A helical minibinder against a BlaI/MecI/CopY family regulator

The binder covered a largely helical surface on a BlaI/MecI/CopY family transcriptional regulator from an Armatimonadota bacterium. Leucine, isoleucine and aromatic side chains made up much of this surface, with charged residues among them. All structures and binding effects described here were model predictions and should not be taken as experimental findings.

Target sequence, possibly one domain of the protein: MRDKSLGEQAQAVLRYIAERNGATVGEVVEGFGEPQGLSRSTVVTVMDRLRAQGYLTREKDADGVFRYVPAQPQEELLGWLISRFVEKTLAGRLTALSVYFTRSTKLTDGEKTELNRLLAKMENDNGE

Starting binder, 63 residues: MKKTLWEYFEEFQEAFQQYQKFLKEIKKKGFIDDEDNKELEKKLNRFYDSLEIFLKVFLKFSR

Computed backbone of the complex, before any changes:
């Protein structure tokens, strides 16, 4: 049985906050945690881990309550997430994916070049 | 455009999860027939298509 990765839960919390352009702990607990059966302490732990990893920063709002906000633009956050997905999920499939893109009739030659460059970068990040 | 970049990201992840789920069902069954092969190909192609769409959109934002 494969454990659910801490990355899956952290990714979901990160998306929730990013889509709202920021959130307090209370807002995440109410809107995300409670529907999923997560304790407040679990939500706090995940949010602080995301902050420690550099995906979130926090700022006090006008009421003195900390608001956690995305630390980087959306594309930087998603760049990290796709790299993790490639590293943990697509290992061993990168050649097939490159072949699929090369044969695509939906992509321009420029797009094929950029996508294959992206895949090569992700492979190098994995350390071969 | 109705979908956000996050929605495209989650669509390809879901497509891959559905592919993996089907593979696990075949493994548990212990054999594969022609209908299984067709469904497997369909799910895999859906994953590739959804990932292609995400990456295409992602490249526009990173440009």
């Amino acid at each position: 049985m494969r454990d659910k990765s801490l990355g899956e839960q952290a990714q979901a919390v990160l998306r929730y906050i990013a889509e709202r352009n920021g959130a307090t702990v209370g807002e995440v607990v109410e809107g995300f945690g409670e529907p999923q059966g997560l304790s407040r302490s679990t939500v706090v732990t995940v949010m602080d881990r995301l902050r420690a990893q550099g995906y979130l920063t926090r700022e006090k709002d006008a009421d003195g309550v900390f608001r956690y906000v995305p630390a980087q633009p959306q594309e930087e956050l998603l760049g990290w997430l796709i790299s993790r997905f490639v590293e943990k999920t697509l290992a061993g499939r990168l050649t097939a994916l490159s072949v699929y893109f090369t044969r695509s009739t939906k992509l321009t030659d420029g797009e094929k070049t950029e996508l294959n460059r992206l895949l090569a970068k992700m492979e190098n990040d994995n350390g071969e | 455009m109705k979908k956000t970049l996050w929605e495209y990201f989650e669509e390809f992840q879901e497509a891959f999860q559905q592919y993996q789920k089907f593979l696990k069902e075949i493994k548990k069954k212990g054999f594969i027939d022609d209908e299984d092969n067709k469904e497997l190909e369909k799910k895999l192609n859906r994953f590739y298509d959804s990932l292609e769409i995400f990456l295409k959109v992602f490249l526009k934002f990173s440009r």

The binder's first helix lay along the target's Gln11 to Glu19 and Gln74 to Arg93. Its second helix shared the patch around the target's Ile82 and Phe85 and extended over Leu97 to Leu118. Each candidate was made by editing the best binder so far, called the reference, and was compared with it.

Candidate 1 combined F12V and F58I and was predicted to bind worse. In the first helix, Phe12 had rested on the target's Ile82 and Phe85. In the second, Phe58 had covered the target's Glu75, Leu78, Gly79 and Leu118. Smaller, branched side chains may have left gaps, but no reliable pose emerged to show this. The reference stayed.

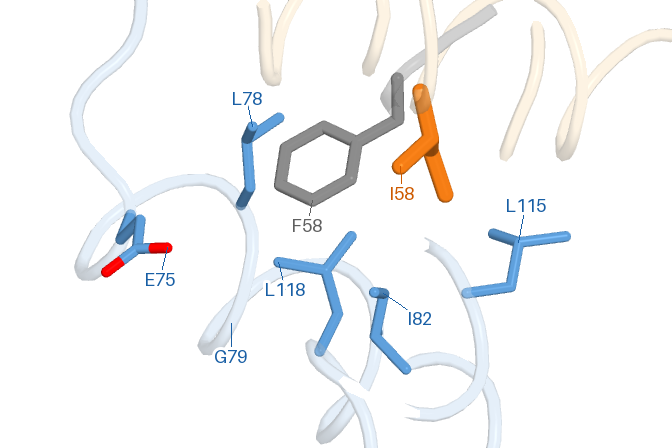
F58I near the target's Glu75, Leu78, Gly79 and Leu118, with the old side chain gray, the new one orange and target residues blue. Only one of the repeated predictions is pictured each time, with dashes for its possible hydrogen bonds; the text goes by what most predictions agree on, which may be fewer bonds.

Candidate 2, with L23E and F61A, came out ahead in the prediction. Position 23 in the first helix made no lasting target contact as either residue, and position 61 in the second only grazed the target's Glu75 before and after. The contacts did not explain the gain. Both edits entered the reference.

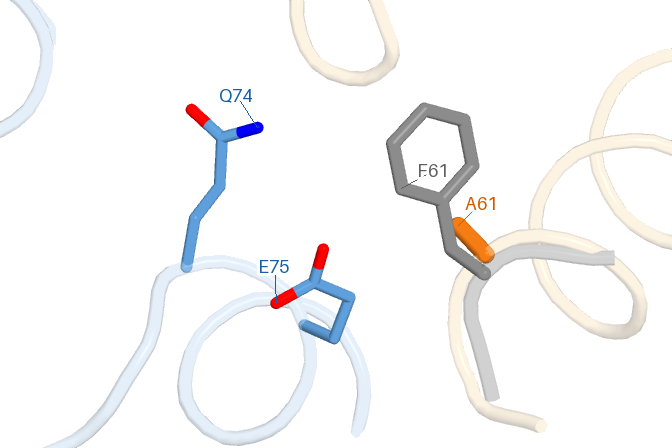
F61A beside the target's Gln74 and Glu75.

Candidate 3 carried L5R, E10Y, F47M and E52I, a set predicted to be severely damaging. Leu5 had touched the target's Leu78, and Phe47 its Phe85 and Leu90. Glu10 had formed a salt bridge with the target's Arg15, while Glu52 had hydrogen-bonded to its Ser104. Neither replacement for glutamate was acidic, and arginine brought charge to a hydrophobic contact. With no dependable pose, the cause stayed open, and the set was dropped.

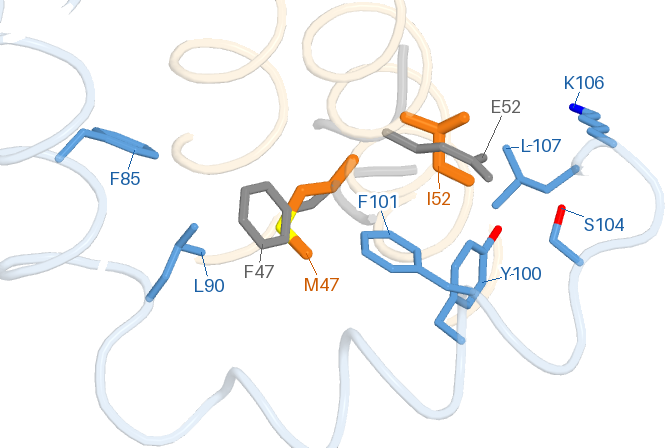
E52I and F47M near the target's Phe85, Leu90, Phe101 and Ser104.

Candidate 4 paired L5F with L59F and fell far behind in the prediction. Leu5 had met the target's Leu78, and Leu59, late in the second helix, had lain against its Glu114, Leu115 and Leu118. Both edits kept the hydrophobic character, so a rigid ring may have been the wrong shape at one site or both. The complex could not be modelled with confidence, and the leucines stayed.

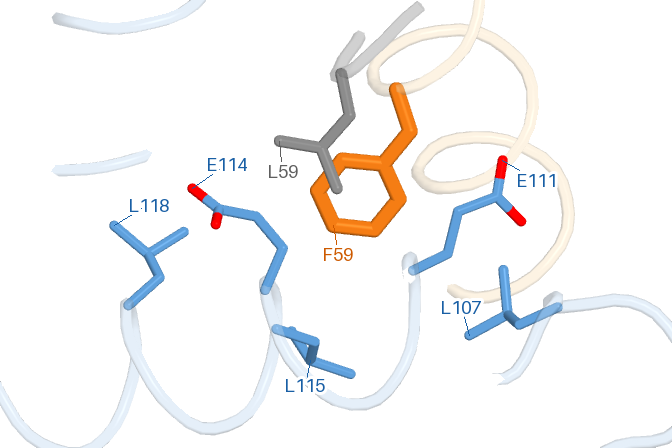
L59F near the target's Glu114, Leu115 and Leu118.

Candidate 5, with E7D and E52K, was predicted to bind about as well as the reference. Glu7 had hardly reached the target's Arg15, whereas the shorter Asp7 formed a salt bridge with it. Lys52 still lay on the target's Phe101 and Leu107 but lost the hydrogen bond to Ser104. The binder's Leu55 gained the target's Leu118, while its Asp49 lost a salt bridge to the target's Lys106. Gains and losses may have cancelled, and the reference stood.

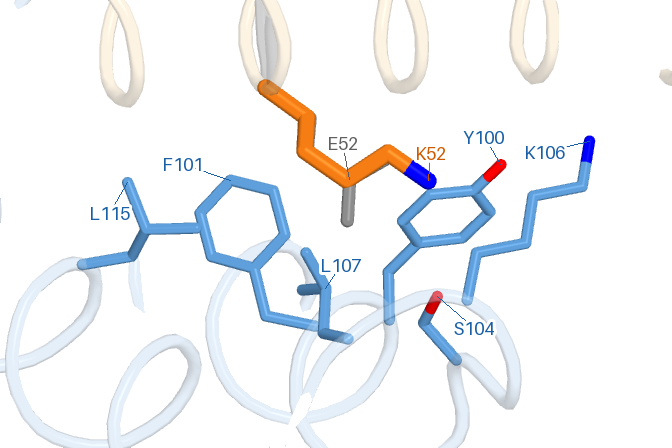
E52K among the target's Phe101, Ser104, Lys106 and Leu107.

Candidate 6 brought together E10S, F47H, L55M and L59R and was predicted to bind much worse. Serine gave up the charge that had paired with the target's Arg15. Histidine and arginine put polar groups where Phe47 and Leu59 had met hydrophobic target side chains, while methionine kept position 55 nonpolar, where leucine had touched the target's Phe101 and Leu115. No trustworthy pose was found, no single edit could be blamed, and none was kept.

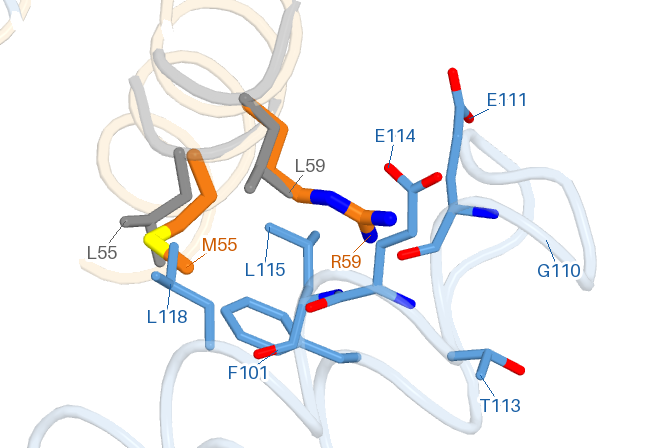
L55M and L59R laid onto the earlier design's pose, near the target's Phe101, Glu114, Leu115 and Leu118.

Candidate 7 contained E7D, F16Y, F31S and Y48F, which together were predicted to be advantageous. Asp7 again paired with the target's Arg15. Tyr16 kept the contacts with the target's Phe85 and Thr89, and Phe48, lacking tyrosine's hydroxyl, stayed on its Leu97 and Tyr100. Loop position 31 had no steady partner either way. The salt bridge was the visible gain, but it had also appeared in candidate 5 without a net benefit. All four edits were carried forward.

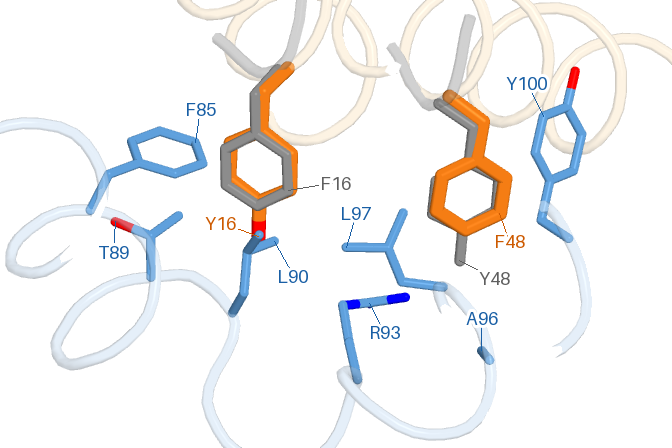
Y48F and F16Y near the target's Phe85, Thr89, Leu97 and Tyr100.

Candidate 8 made the second-helix edits K56L and S62T and was predicted to bind better. Lys56 had offered a salt bridge to the target's Glu111 and a hydrogen bond to its Lys106 backbone. Leu56 gave up both and settled against the target's Leu107 and Glu111. Thr62, a methyl group larger than serine, rested on the target's Glu75, which Ser62 had only brushed. Closer packing plausibly outweighed the lost polar bonds, and this became the reference.

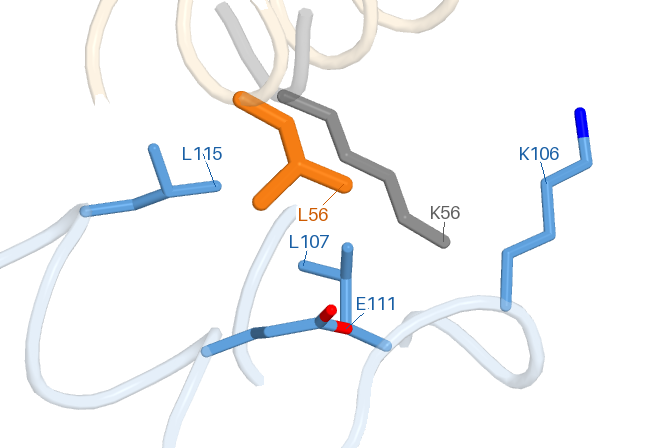
K56L beside the target's Lys106, Leu107 and Glu111.

Candidate 9 introduced I53K and F58Y, which were predicted to be tolerated, with little net change. Ile53 had lacked a steady target contact, while Lys53 placed a positive charge near the target's Lys106. Tyr58 lay on the target's Leu78 and Gly79, as phenylalanine had. Repulsion might have masked a benefit from tyrosine, or both edits might have been neutral. Neither was retained.

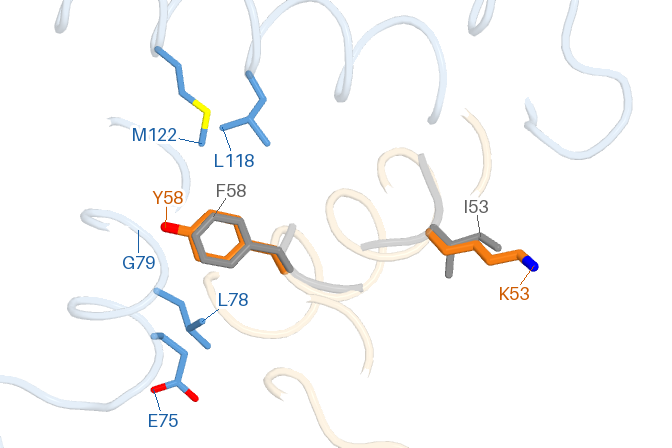
F58Y and I53K, shown with the target's Leu78, Gly79 and Leu118.

Candidate 10 joined F12V to L55M and came out ahead in the prediction. Met55 kept leucine's contacts with the target's Phe101 and Leu118, and its longer, flexible chain also reached Leu119 and Met122. Val12 held the target's Phe85 but lost Ile82. The binder's Phe9 and Gln13 gained contact with that Phe85 and its Leu51 with that Ile82, although its Phe58 left the target's Leu78. This repacking may explain the gain. Both edits were kept, and since each had appeared in a losing candidate, their company or background evidently mattered.

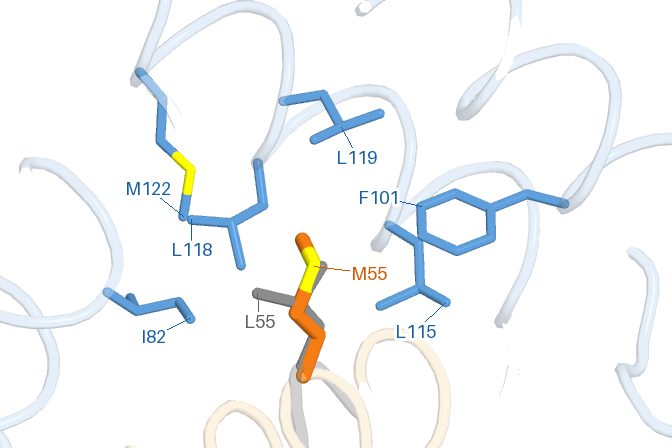
L55M among the target's Phe101, Leu118, Leu119 and Met122.

Candidate 11, carrying W6Q and D7E, was predicted to bind far worse. In the first helix, Trp6 had spread across the target's Leu14, Arg15, Ala18, Glu19, Leu78 and Leu81 and hydrogen-bonded to its Gln74. Glutamine could offer a hydrogen bond but little of that broad surface. Glutamate at position 7, replacing the aspartate paired with the target's Arg15, had been compatible with a bound pose earlier. Tryptophan's removal was therefore the likelier reason that no convincing pose appeared. The reference was unchanged.

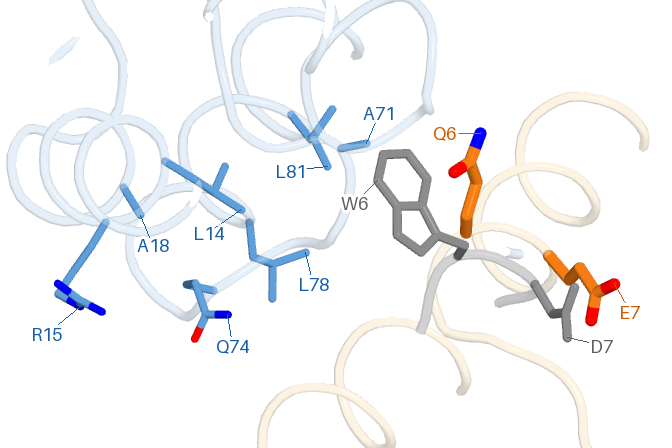
W6Q and D7E near the target's Leu14, Arg15, Gln74 and Leu81.

In candidate 12, W6F and E52F were predicted to be highly damaging. Phenylalanine kept position 6 aromatic but was smaller and lacked the ring NH that could bond to the target's Gln74. At position 52, it put a bulky ring where glutamate had met the target's Phe101, Ser104 and Leu107. The pose was too uncertain to separate these effects, and both edits were discarded.

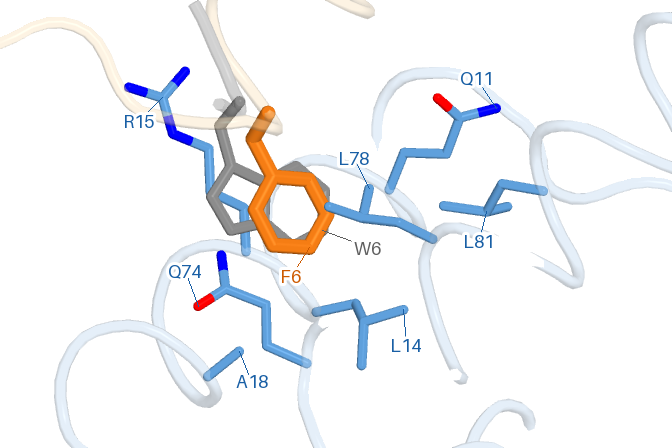
W6F near the target's Leu14, Arg15, Gln74 and Leu78.

Candidate 13, with L5D and F9M, came out far behind in the prediction. Asp5 still touched the target's Leu78 but lost Glu75, whose charge it shared. Met9 held the target's Leu78 and Leu81 but gave up Gln11, Ile82 and Phe85. The binder's Tyr19 also lost a hydrogen bond to the target's Arg93, and its Leu59 left the target's Leu118. The thinner packing probably accounted for the decline, and the reference remained.

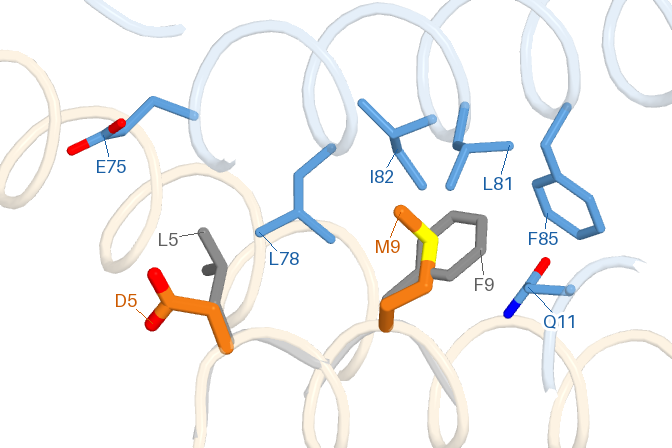
F9M and L5D among the target's Glu75, Leu78, Ile82 and Phe85.

Candidate 14 combined E52K and F58Y and was predicted to bind better. Lys52 stayed on the target's Phe101 and Leu107 without the bond to Ser104, and Tyr58 kept the contacts with its Gly79 and Leu118. The binder's Asp49 lost its salt bridge to the target's Lys106, and its Leu59 left the target's Leu115. Nothing in these contacts explained the improvement, and each edit had earlier been part of a neutral pair. Both joined the reference.

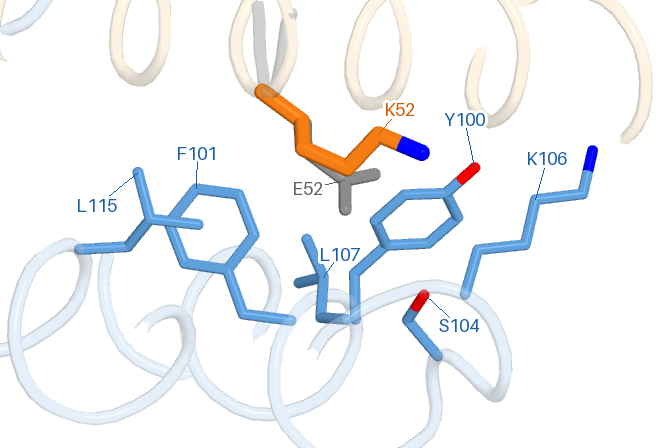
E52K beside the target's Phe101, Ser104 and Leu107.

Candidate 15 carried D7Q, F47I, F54D and Y58N and was predicted to bind much worse. Gln7 lacked the charge to pair with the target's Arg15. The other edits stripped the second helix of rings that had covered the target's Phe85 and Leu90 (Phe47), Ile82 (Phe54), and Gly79 and Leu118 (Tyr58). An aspartate facing isoleucine was probably costly, though no reliable pose confirmed it. The set was dropped.

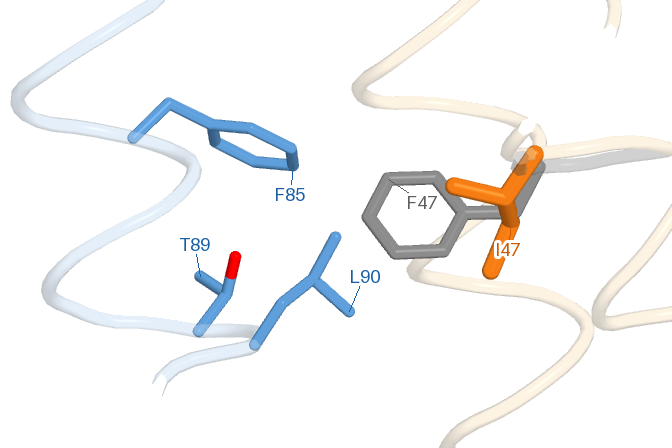
F47I near the target's Phe85, Thr89 and Leu90.

Candidate 16, with W6H and M55V, finished far behind in the prediction. Histidine offered a ring NH but much less surface than Trp6 had laid over the target's Leu14, Leu78 and Leu81. Valine was probably too short to span the target's Phe101, Leu115, Leu118 and Leu119 as Met55 had, and it favors helices less. The binder could not be placed confidently, and neither edit was kept.

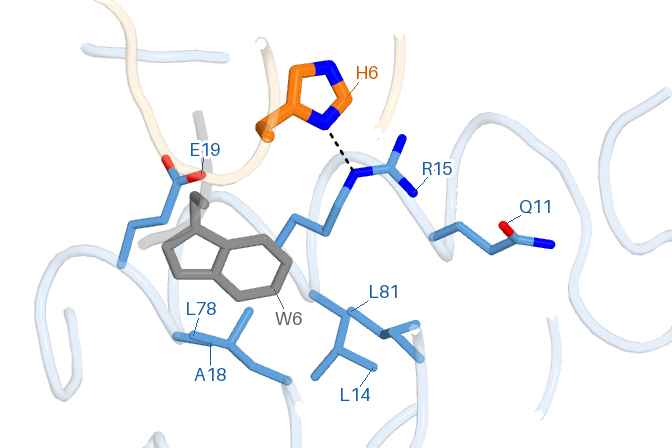
W6H near the target's Leu14, Arg15, Leu78 and Leu81.

Candidate 14 was the best design overall, predicted to bind far better than the start, with a confidently modelled interface. It carried E7D, F12V, F16Y, L23E, F31S, Y48F, E52K, L55M, K56L, F58Y, F61A and S62T.

Final sequence: MKKTLWDYFEEVQEAYQQYQKFEKEIKKKGSIDDEDNKELEKKLNRFFDSLKIFMLVYLKATR

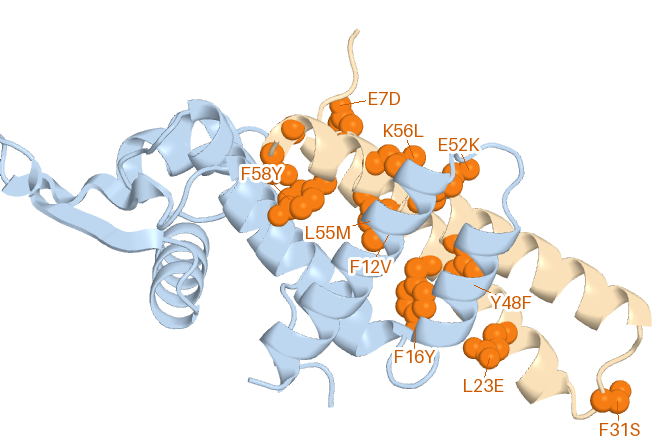
The final complex, with the target pale blue, the binder pale orange and side chains that differ from the start as orange spheres.

Because edits always came in groups, preferences at single positions remained inferences. On the binder's first helix, the predictions favored Leu5, Trp6 and Phe9 over the target's Leu14, Leu78, Leu81 and Ile82, with acidic Asp7 and Glu10 facing its Arg15. Valine sufficed at position 12 alongside Met55. On the second helix, they favored aromatic rings at 47, 48, 54 and 58, against the target's Phe85, Tyr100, Ile82 and Gly79 respectively. They also favored flexible Met55 and leucines at 56 and 59 over the target's stretch from Phe101 to Leu119, with a long, charged side chain at 52.

The predictions argued against sets that replaced the binder's Trp6, Phe9 or Phe47, removed the acid at 10, put isoleucine or phenylalanine at 52, or swapped the leucines at 5 and 59 for rings or charges. Overall, they favored closely fitted hydrophobic packing along both helices, with charge pairing at the target's Arg15.